The target was a GrpE protein homolog from an arthropod, possibly a single domain of it.

Target sequence: MQKQIEEARVFGIQKFCKDLLDVADVLGSALSSVPKEAVTADNPHLQNLYTGLEMTQAQMQAVFRRHGLTQLNPIGLKFDPNEHQAVFVHHDATKEPGTVAVVSKIGYKLKDRTIRPAMVGVVERT

Starting minibinder: SSDEEFIEKFMILIEMFKTLAENILAVMKLVFPDDPDKVKKFEKVFEEMFKALDKIEESPDEEEAMEIFSEAMKKLEDALEILKEKLKKKS

The two are predicted to dock like this:
């Protein structure tokens, strides 16, 4: 009985977060579609749009953080199977094996619980 | 109770939706100054969603709330896709 109530609460939280994560992914995709170096004062229309979306992302993440929902974006860190899912192998002799070289999909935690692992490319051992 | 927990989670959802919608509308107003009708269409849709969510806050119904939230998130995605397309054109 108590276990079934707790499982229903977890299911509700997970459904709740899935819809928000889809929106977060679209916003991130929009920002990543333009290199930051192209965003200059010489193109004020691009600058206004990009900066507006960047501020929107910052405010969204602030609301997420206020409620204990934080992103996992482990580029450059060691692979952690508790929070990351390796979805392809990355070959780069200049990087330490077991390092996250690419983050193809940002993960999320709700408080201390991973809701979605980060989907990553990991540097392969020789 | 599980009803109180659902209401608390739903209030968080509403806060997140309102924050996102307000910021997206502000960006749309900034980047479509010559097409106020497009912005007004989204503004009207978001106002209708805000009203629907406010009604759910007064008398929560889990299934109705999840349907309204799912629809609201789709409208946010539609607005973001428009801004993403404009961002690509300006780059």
């Amino acid at each position: 009985m108590q276990k079934q109530i707790e499982e229903a609460r977890v299911f509700g939280i997970q459904k709740f977060c899935k819809d928000l994560l889809d929106v977060a992914d679209v916003l991130g995709s929009a920002l990543s579609s333009v290199p930051k170096e192209a965003v200059t004062a010489d193109n004020p229309h691009l600058q206004n749009l990009y900066t507006g979306l960047e501020m929107t992302q910052a405010q969204m993440q602030a609301v997420f953080r206020r409620h204990g929902l934080t992103q996992l974006n482990p580029i450059g860190l060691k692979f952690d199977p508790n929070e990351h899912q390796a979805v392809f192998v990355h070959h780069d002799a200049t990087k330490e094996p077991g390092t996250v070289a690419v983050v193809s999909k940002i993960g999320y935690k709700l408080k201390d619980r991973t809701i979605r692992p980060a989907m990553v490319g990991v540097v392969e051992r020789t | 109770s599980s009803d109180e927990e659902f209401i608390e989670k739903f209030m968080i959802l509403i806060e997140m939706f309102k924050t996102l919608a307000e910021n997206i509308l502000a960006v749309m107003k900034l980047v479509f100054p010559d097409d106020p009708d497009k912005v007004k269409k989204f503004e009207k849709v978001f106002e209708e969603m805000f009203k629907a969510l406010d009604k759910i806050e007064e008398s929560p119904d889990e299934e109705e709330a999840m349907e309204i939230f799912s629809e609201a998130m789709k409208k946010l995605e539609d607005a973001l896709e428009i801004l993403k397309e404009k961002l690509k054109k300006k780059s």

All structures and binding effects described here were predicted by computer, and none was measured.

## Mutant 1: S70→T

Binder S70, in helix 3, only grazed target D19. Per the model, binding moved downward after S70→T, relative to the starting design, which remained the reference. The threonine brushed target K15 instead. It offered the same hydroxyl plus a methyl group, and such faint contacts did not explain the loss.

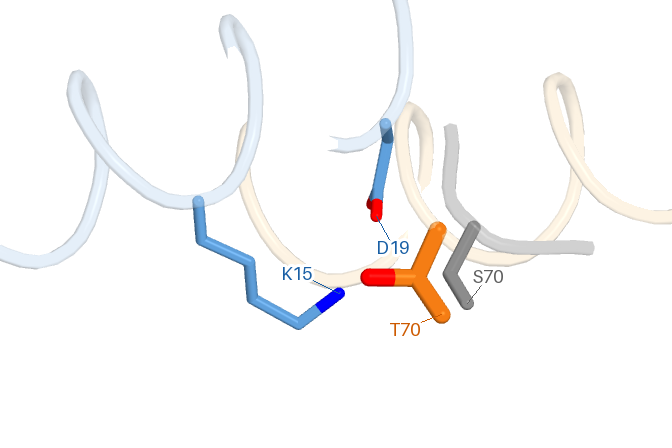
S70→T near target K15 and D19, with the old side chain in gray, the new one in orange and target residues in blue. Dashes in these pictures mark polar contacts in a single prediction; the text goes by what most predictions agree on, which may be fewer bonds.

## Mutant 2: S1→E and L83→V

Binder S1 had no lasting contact with the target, while L83 in helix 3 rested against target L49 and L53. Together, the swaps were expected to lower affinity and were dropped. E1 also stayed clear of the target. V83 kept only L53, and binder E77, K86 and L87 lost target V23, L49 and Y50, respectively. Valine may have been too short for this hydrophobic patch, though neither swap was tested alone.

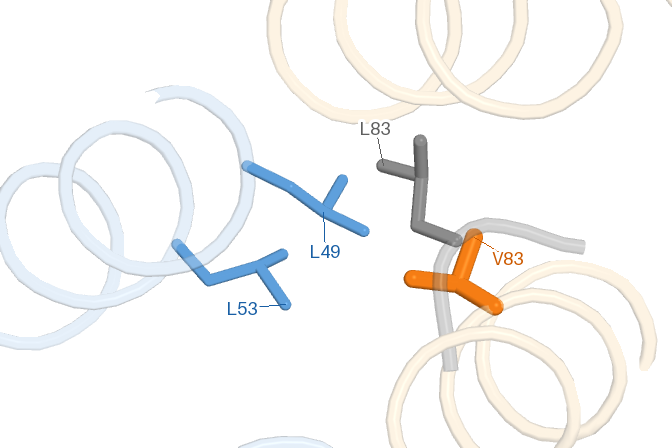
L83→V beside target L49 and L53.

## Mutant 3: K88→Y

Near the end of helix 3, binder K88 lay against target S33. The prediction for K88→Y was weaker affinity, so lysine stayed. Tyrosine found no stable partner, and a new contact between binder E15 and target V63 did not compensate. A flexible lysine probably settled against this polar edge more easily than a rigid ring.

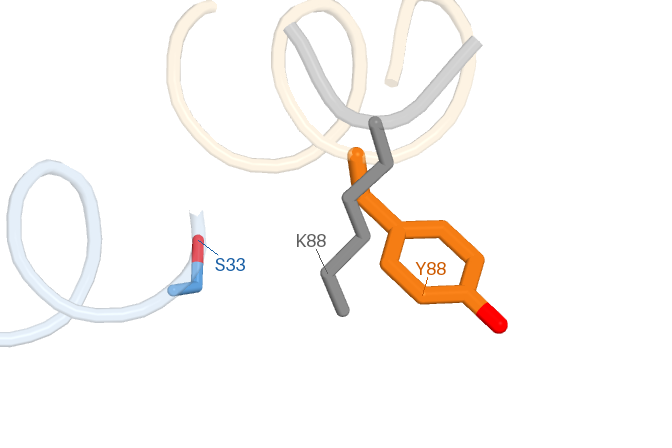
K88→Y beside target S33.

## Mutant 4: L87→I

Binder L87 sat among target A30, V34, L46, L49 and Y50, a largely hydrophobic pocket. The modeled complex suggested that L87→I did not appreciably change binding, and the reference stood. Isoleucine reached the same residues except A30, while binder E77 lost target V23. Matching leucine's size and nonpolar character was apparently enough, despite the different branching.

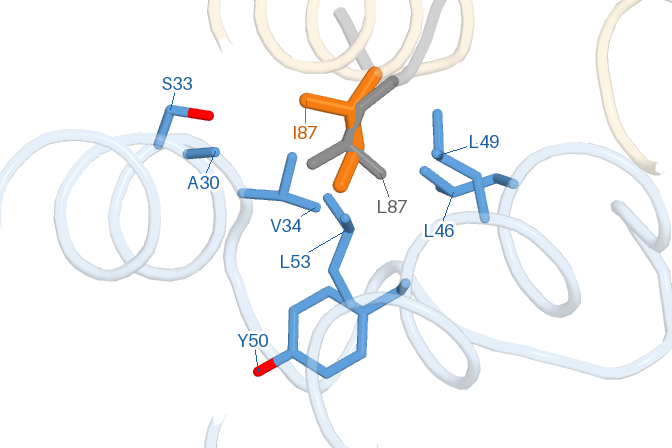
L87→I among target A30, V34, L46, L49 and Y50.

## Mutant 5: S2→A and L87→F

Binder S2, at the start of helix 1, skimmed target R9, and L87 occupied the pocket around target L46 and L49. Given both swaps, predicted binding dropped, and neither was kept. A2 lightly touched target E6 and R9. F87 retained leucine's partners and added target L53, but binder K90 lost target H45 and binder S91 lost target V34. The larger ring may have nudged the binder's tail away, although an effect of S2→A could not be excluded.

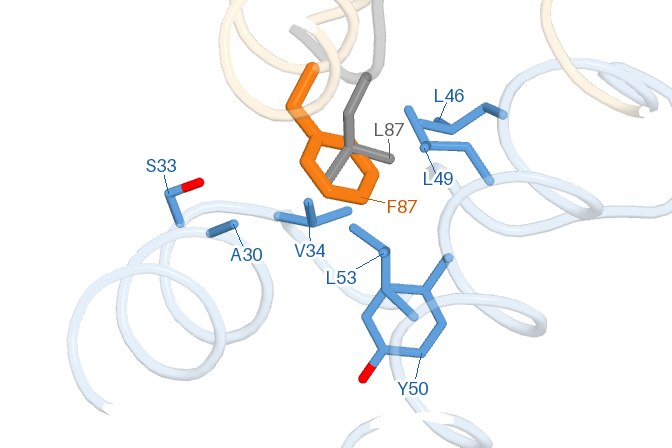
L87→F among target A30, V34, L46, L49, Y50 and L53.

## Mutant 6: E5→M and L80→Y

Binder E5 in helix 1 had no regular partner on the target, whereas L80 in helix 3 nestled against target V26 and L27. Owing to this pair, the predicted complex weakened sharply, and the mutant was discarded. The model could not place it reliably, so its contacts were unknown. A bulky ring with a hydroxyl plausibly fitted poorly against these aliphatic residues, but its effect was not separated from that of E5→M.

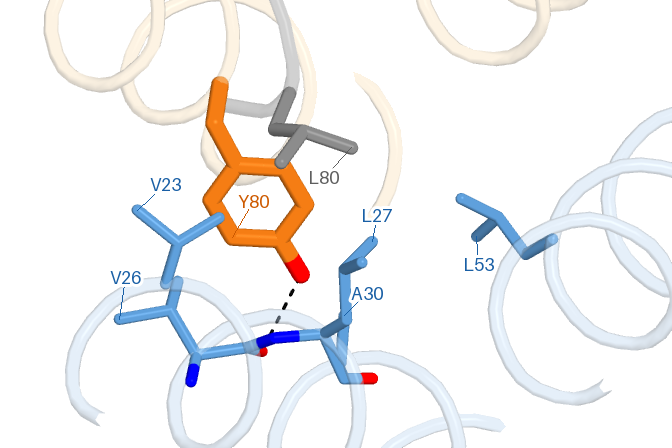
L80→Y near target V23, V26, L27, A30 and L53.

## Mutant 7: L87→E

This swap put an acidic side chain where binder L87 had met target A30, V34, L46, L49 and Y50. Per the model, binding moved far downward, and leucine was retained. No dependable binding arrangement emerged. Burying a carboxylate means stripping away its water, and this pocket had no positive charge to repay that cost, which likely explained the collapse.

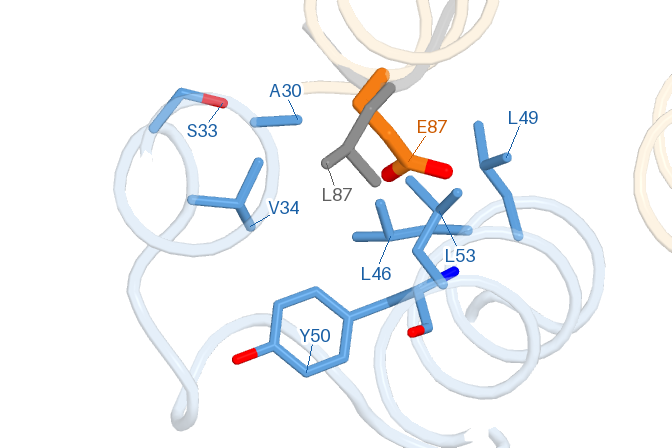
L87→E laid onto the earlier design's pose, among target A30, V34, L46, L49 and Y50.

## Mutant 8: M16→I

Binder M16, in helix 1, leaned on target L20, V63, F64 and H67. M16→I was expected to raise affinity, and this mutant became the reference. Isoleucine gave up H67 but held the three hydrophobic partners, and binder S70 gained a hydrogen bond to target D19. A compact, less flexible side chain may have seated better on this nonpolar patch and let helix 3 settle as well.

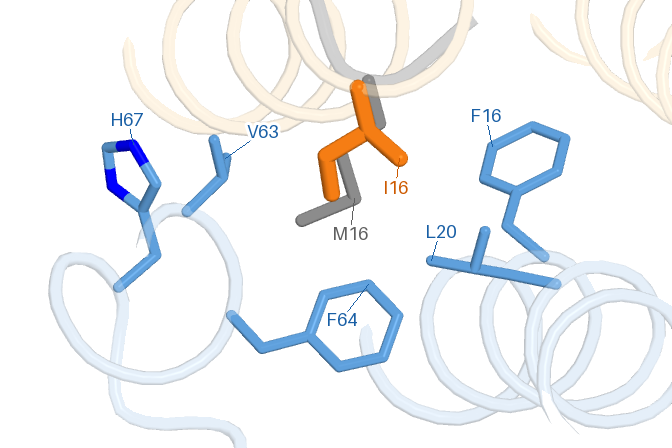
M16→I beside target L20, V63, F64 and H67.

## Mutant 9: L13→P and S91→A

Binder L13 in helix 1 touched target F16, and the terminal S91 touched target V34 and L46. The prediction for the pair was improved affinity, and both were carried into the new reference.

P13 and A91 kept those partners, and binder T19 gained target V63. Binder D3 and E62 lost their salt bridges to target R9, and binder M66 lost target G12. Alanine may have suited its nonpolar neighbors better than serine, while proline, which usually disrupts helices, may have shifted the start of helix 1. Neither could be credited individually.

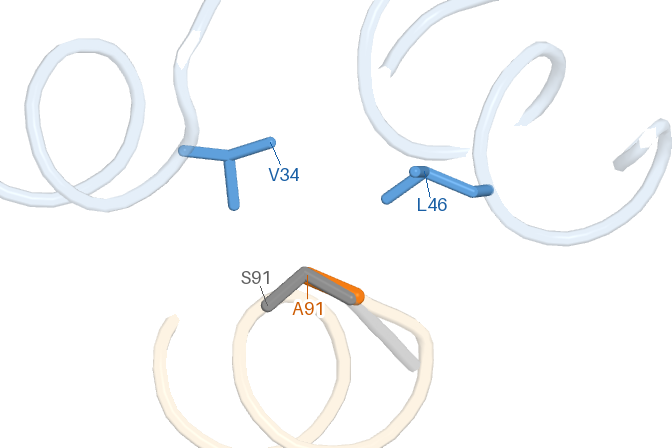
S91→A beside target V34 and L46.

## Mutant 10: L80→I

In the updated reference, binder L80 contacted only target L27. The modeled complex suggested that L80→I left binding essentially unchanged, so it was not adopted. Isoleucine reached both target V26 and L27, while binder I24 gained target T56 and binder F69 gained target L20. The site seemed to accept either aliphatic shape, and the added contacts brought no predicted benefit.

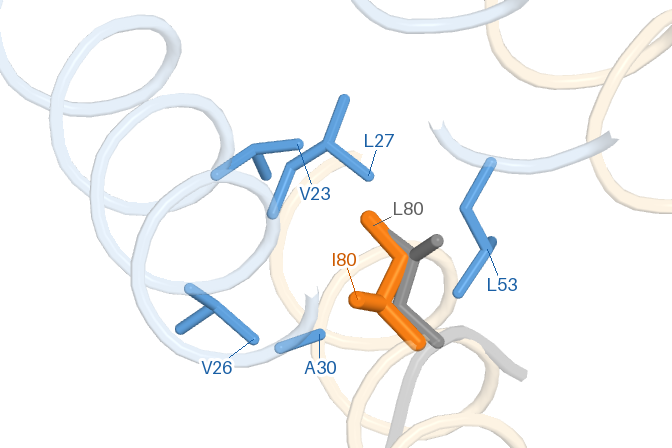
L80→I near target V23, V26, L27, A30 and L53.

## Mutant 11: L20→S and L87→E

Binder L20 in helix 1 lay on target M60, and binder L87 now met target V34, L46, L49 and Y50. Given these swaps, predicted binding fell steeply, and the reference stood. The model found no trustworthy placement for the mutant. L87→E had done comparable damage alone, so charge in the pocket was probably sufficient. Serine would have removed nonpolar surface opposite M60, but its own cost remained unknown.

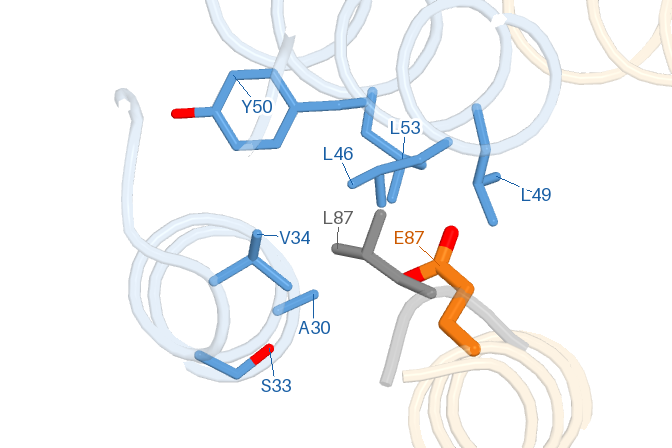
L87→E laid onto the earlier design's pose, near target V34, L46, L49 and Y50.

## Mutant 12: L83→I

Binder L83 spanned target L49 and L53. With L83→I, the predicted complex stayed about as strong as before, and leucine was kept. Isoleucine held only L53, while binder K86 lost target L49 and binder K90 lost target L46. Helix 1 appeared to compensate: binder V27 reached target L53, and binder L30 touched target L49 and made a backbone hydrogen bond with target H45. Valine had also lost L49 in mutant 2, so that loss alone probably did not explain the earlier drop.

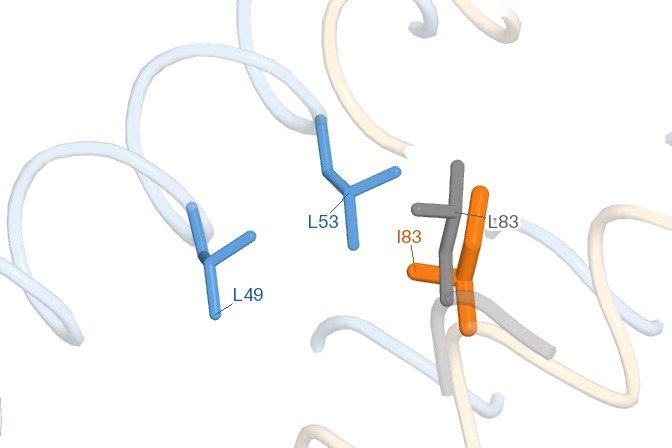
L83→I beside target L49 and L53.

## Mutant 13: P13→G

Binder P13 rested on the ring of target F16. Per the model, binding moved neither up nor down to any real degree after P13→G, and proline stayed. Glycine hardly reached F16, while binder F69 gained target L20. Side-chain packing at position 13 therefore seemed dispensable, and the gain in mutant 9 was unlikely to depend on proline's ring.

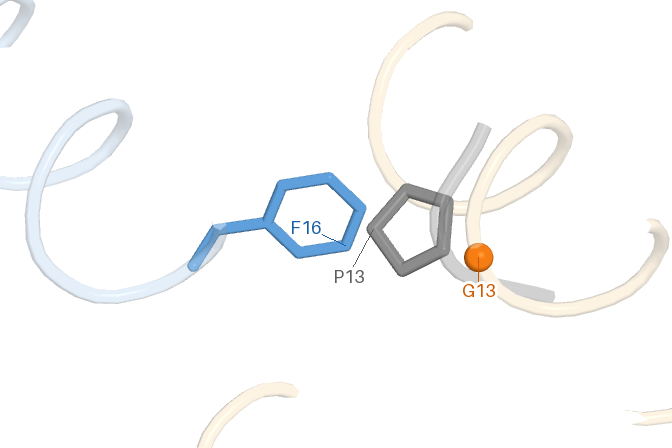
P13→G beside target F16.

## Mutant 14: I16→L and K84→H

Binder I16 contacted target L20, V63 and F64. Binder K84, in helix 3, lay along target S29 and A30 and hydrogen-bonded to S29. The pair was expected to leave affinity roughly intact and was not carried forward.

L16 traded target V63 for M60, and H84 kept both neighbors without the hydrogen bond. Binder T19 and L20 gained target Q59, and target T56 passed from binder N23 to binder L20. Binder K88 and A91 lost target S33 and L46, respectively. Both sites appeared tolerant, although opposing effects could have canceled.

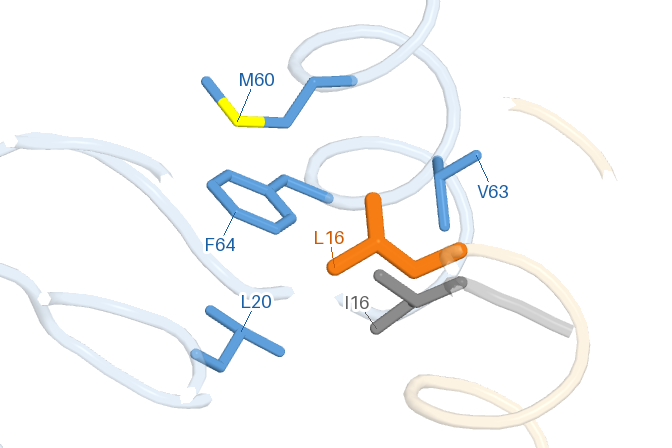
I16→L among target L20, M60, V63 and F64.

## Mutant 15: V31→A

Binder V31, late in helix 1, abutted target L49. The prediction for V31→A was higher affinity, making this mutant the reference. Alanine still touched L49, binder V27 gained target L53, and binder L83 let go of L49. The smaller side chain may have allowed helix 1 to lie closer to the target, and alanine also favors a helix more than valine does.

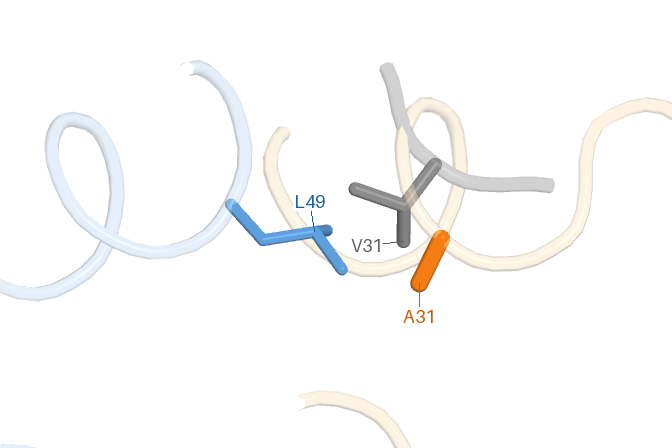
V31→A beside target L49.

## Mutant 16: S70→T

Binder S70 now formed a hydrogen bond with target D19. The modeled complex suggested that S70→T made little difference to binding, and serine remained. Threonine preserved the bond and also pressed against D19, while binder T19 gained target Q59. The same swap had been unfavorable in mutant 1, where this bond was absent, so its effect probably depended on how the surrounding interface sat.

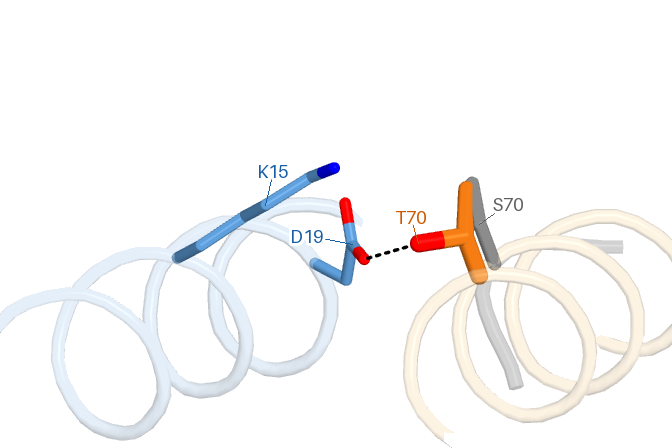
S70→T near target K15 and D19.

## Final design and target preferences

The best design was mutant 15, which carried L13→P, M16→I, V31→A and S91→A. It was predicted to bind far better than the start, with a confidently modeled interface.

Final sequence: SSDEEFIEKFMIPIEIFKTLAENILAVMKLAFPDDPDKVKKFEKVFEEMFKALDKIEESPDEEEAMEIFSEAMKKLEDALEILKEKLKKKA

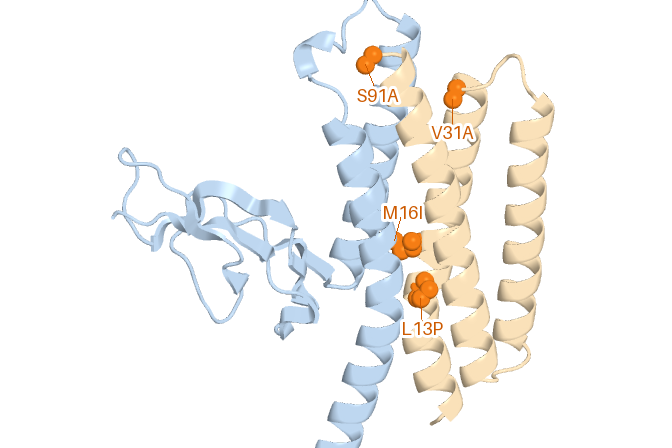
The whole final complex, with the target in pale blue, the binder in pale orange and the side chains that differ from the start as orange spheres.

The predictions favored medium-sized aliphatic side chains on binder helices 1 and 3, facing the target's hydrophobic helical surface. Position 87, in the pocket of target V34, L46, L49 and Y50, accepted leucine or isoleucine, as did positions 80 and 83, opposite target L27 and L53. At position 16, against target L20, V63 and F64, isoleucine was preferred to methionine, and leucine was tolerated in a double swap. Alanine was favored over valine at 31, beside target L49, while position 13 needed little side chain.

Polar contacts bordered this core: binder E15 with target R66 and H67, binder N23 with target Q59, and binder S70 with target D19. The first two positions were never varied, and in the final setting position 70 accepted either small hydroxyl side chain. Lysine was preferred to tyrosine at 88.

Above all, the predictions argued against a negative charge at 87. With less certainty, since each came with a second swap, they also disfavored aromatic rings at 80 and 87 and valine at 83.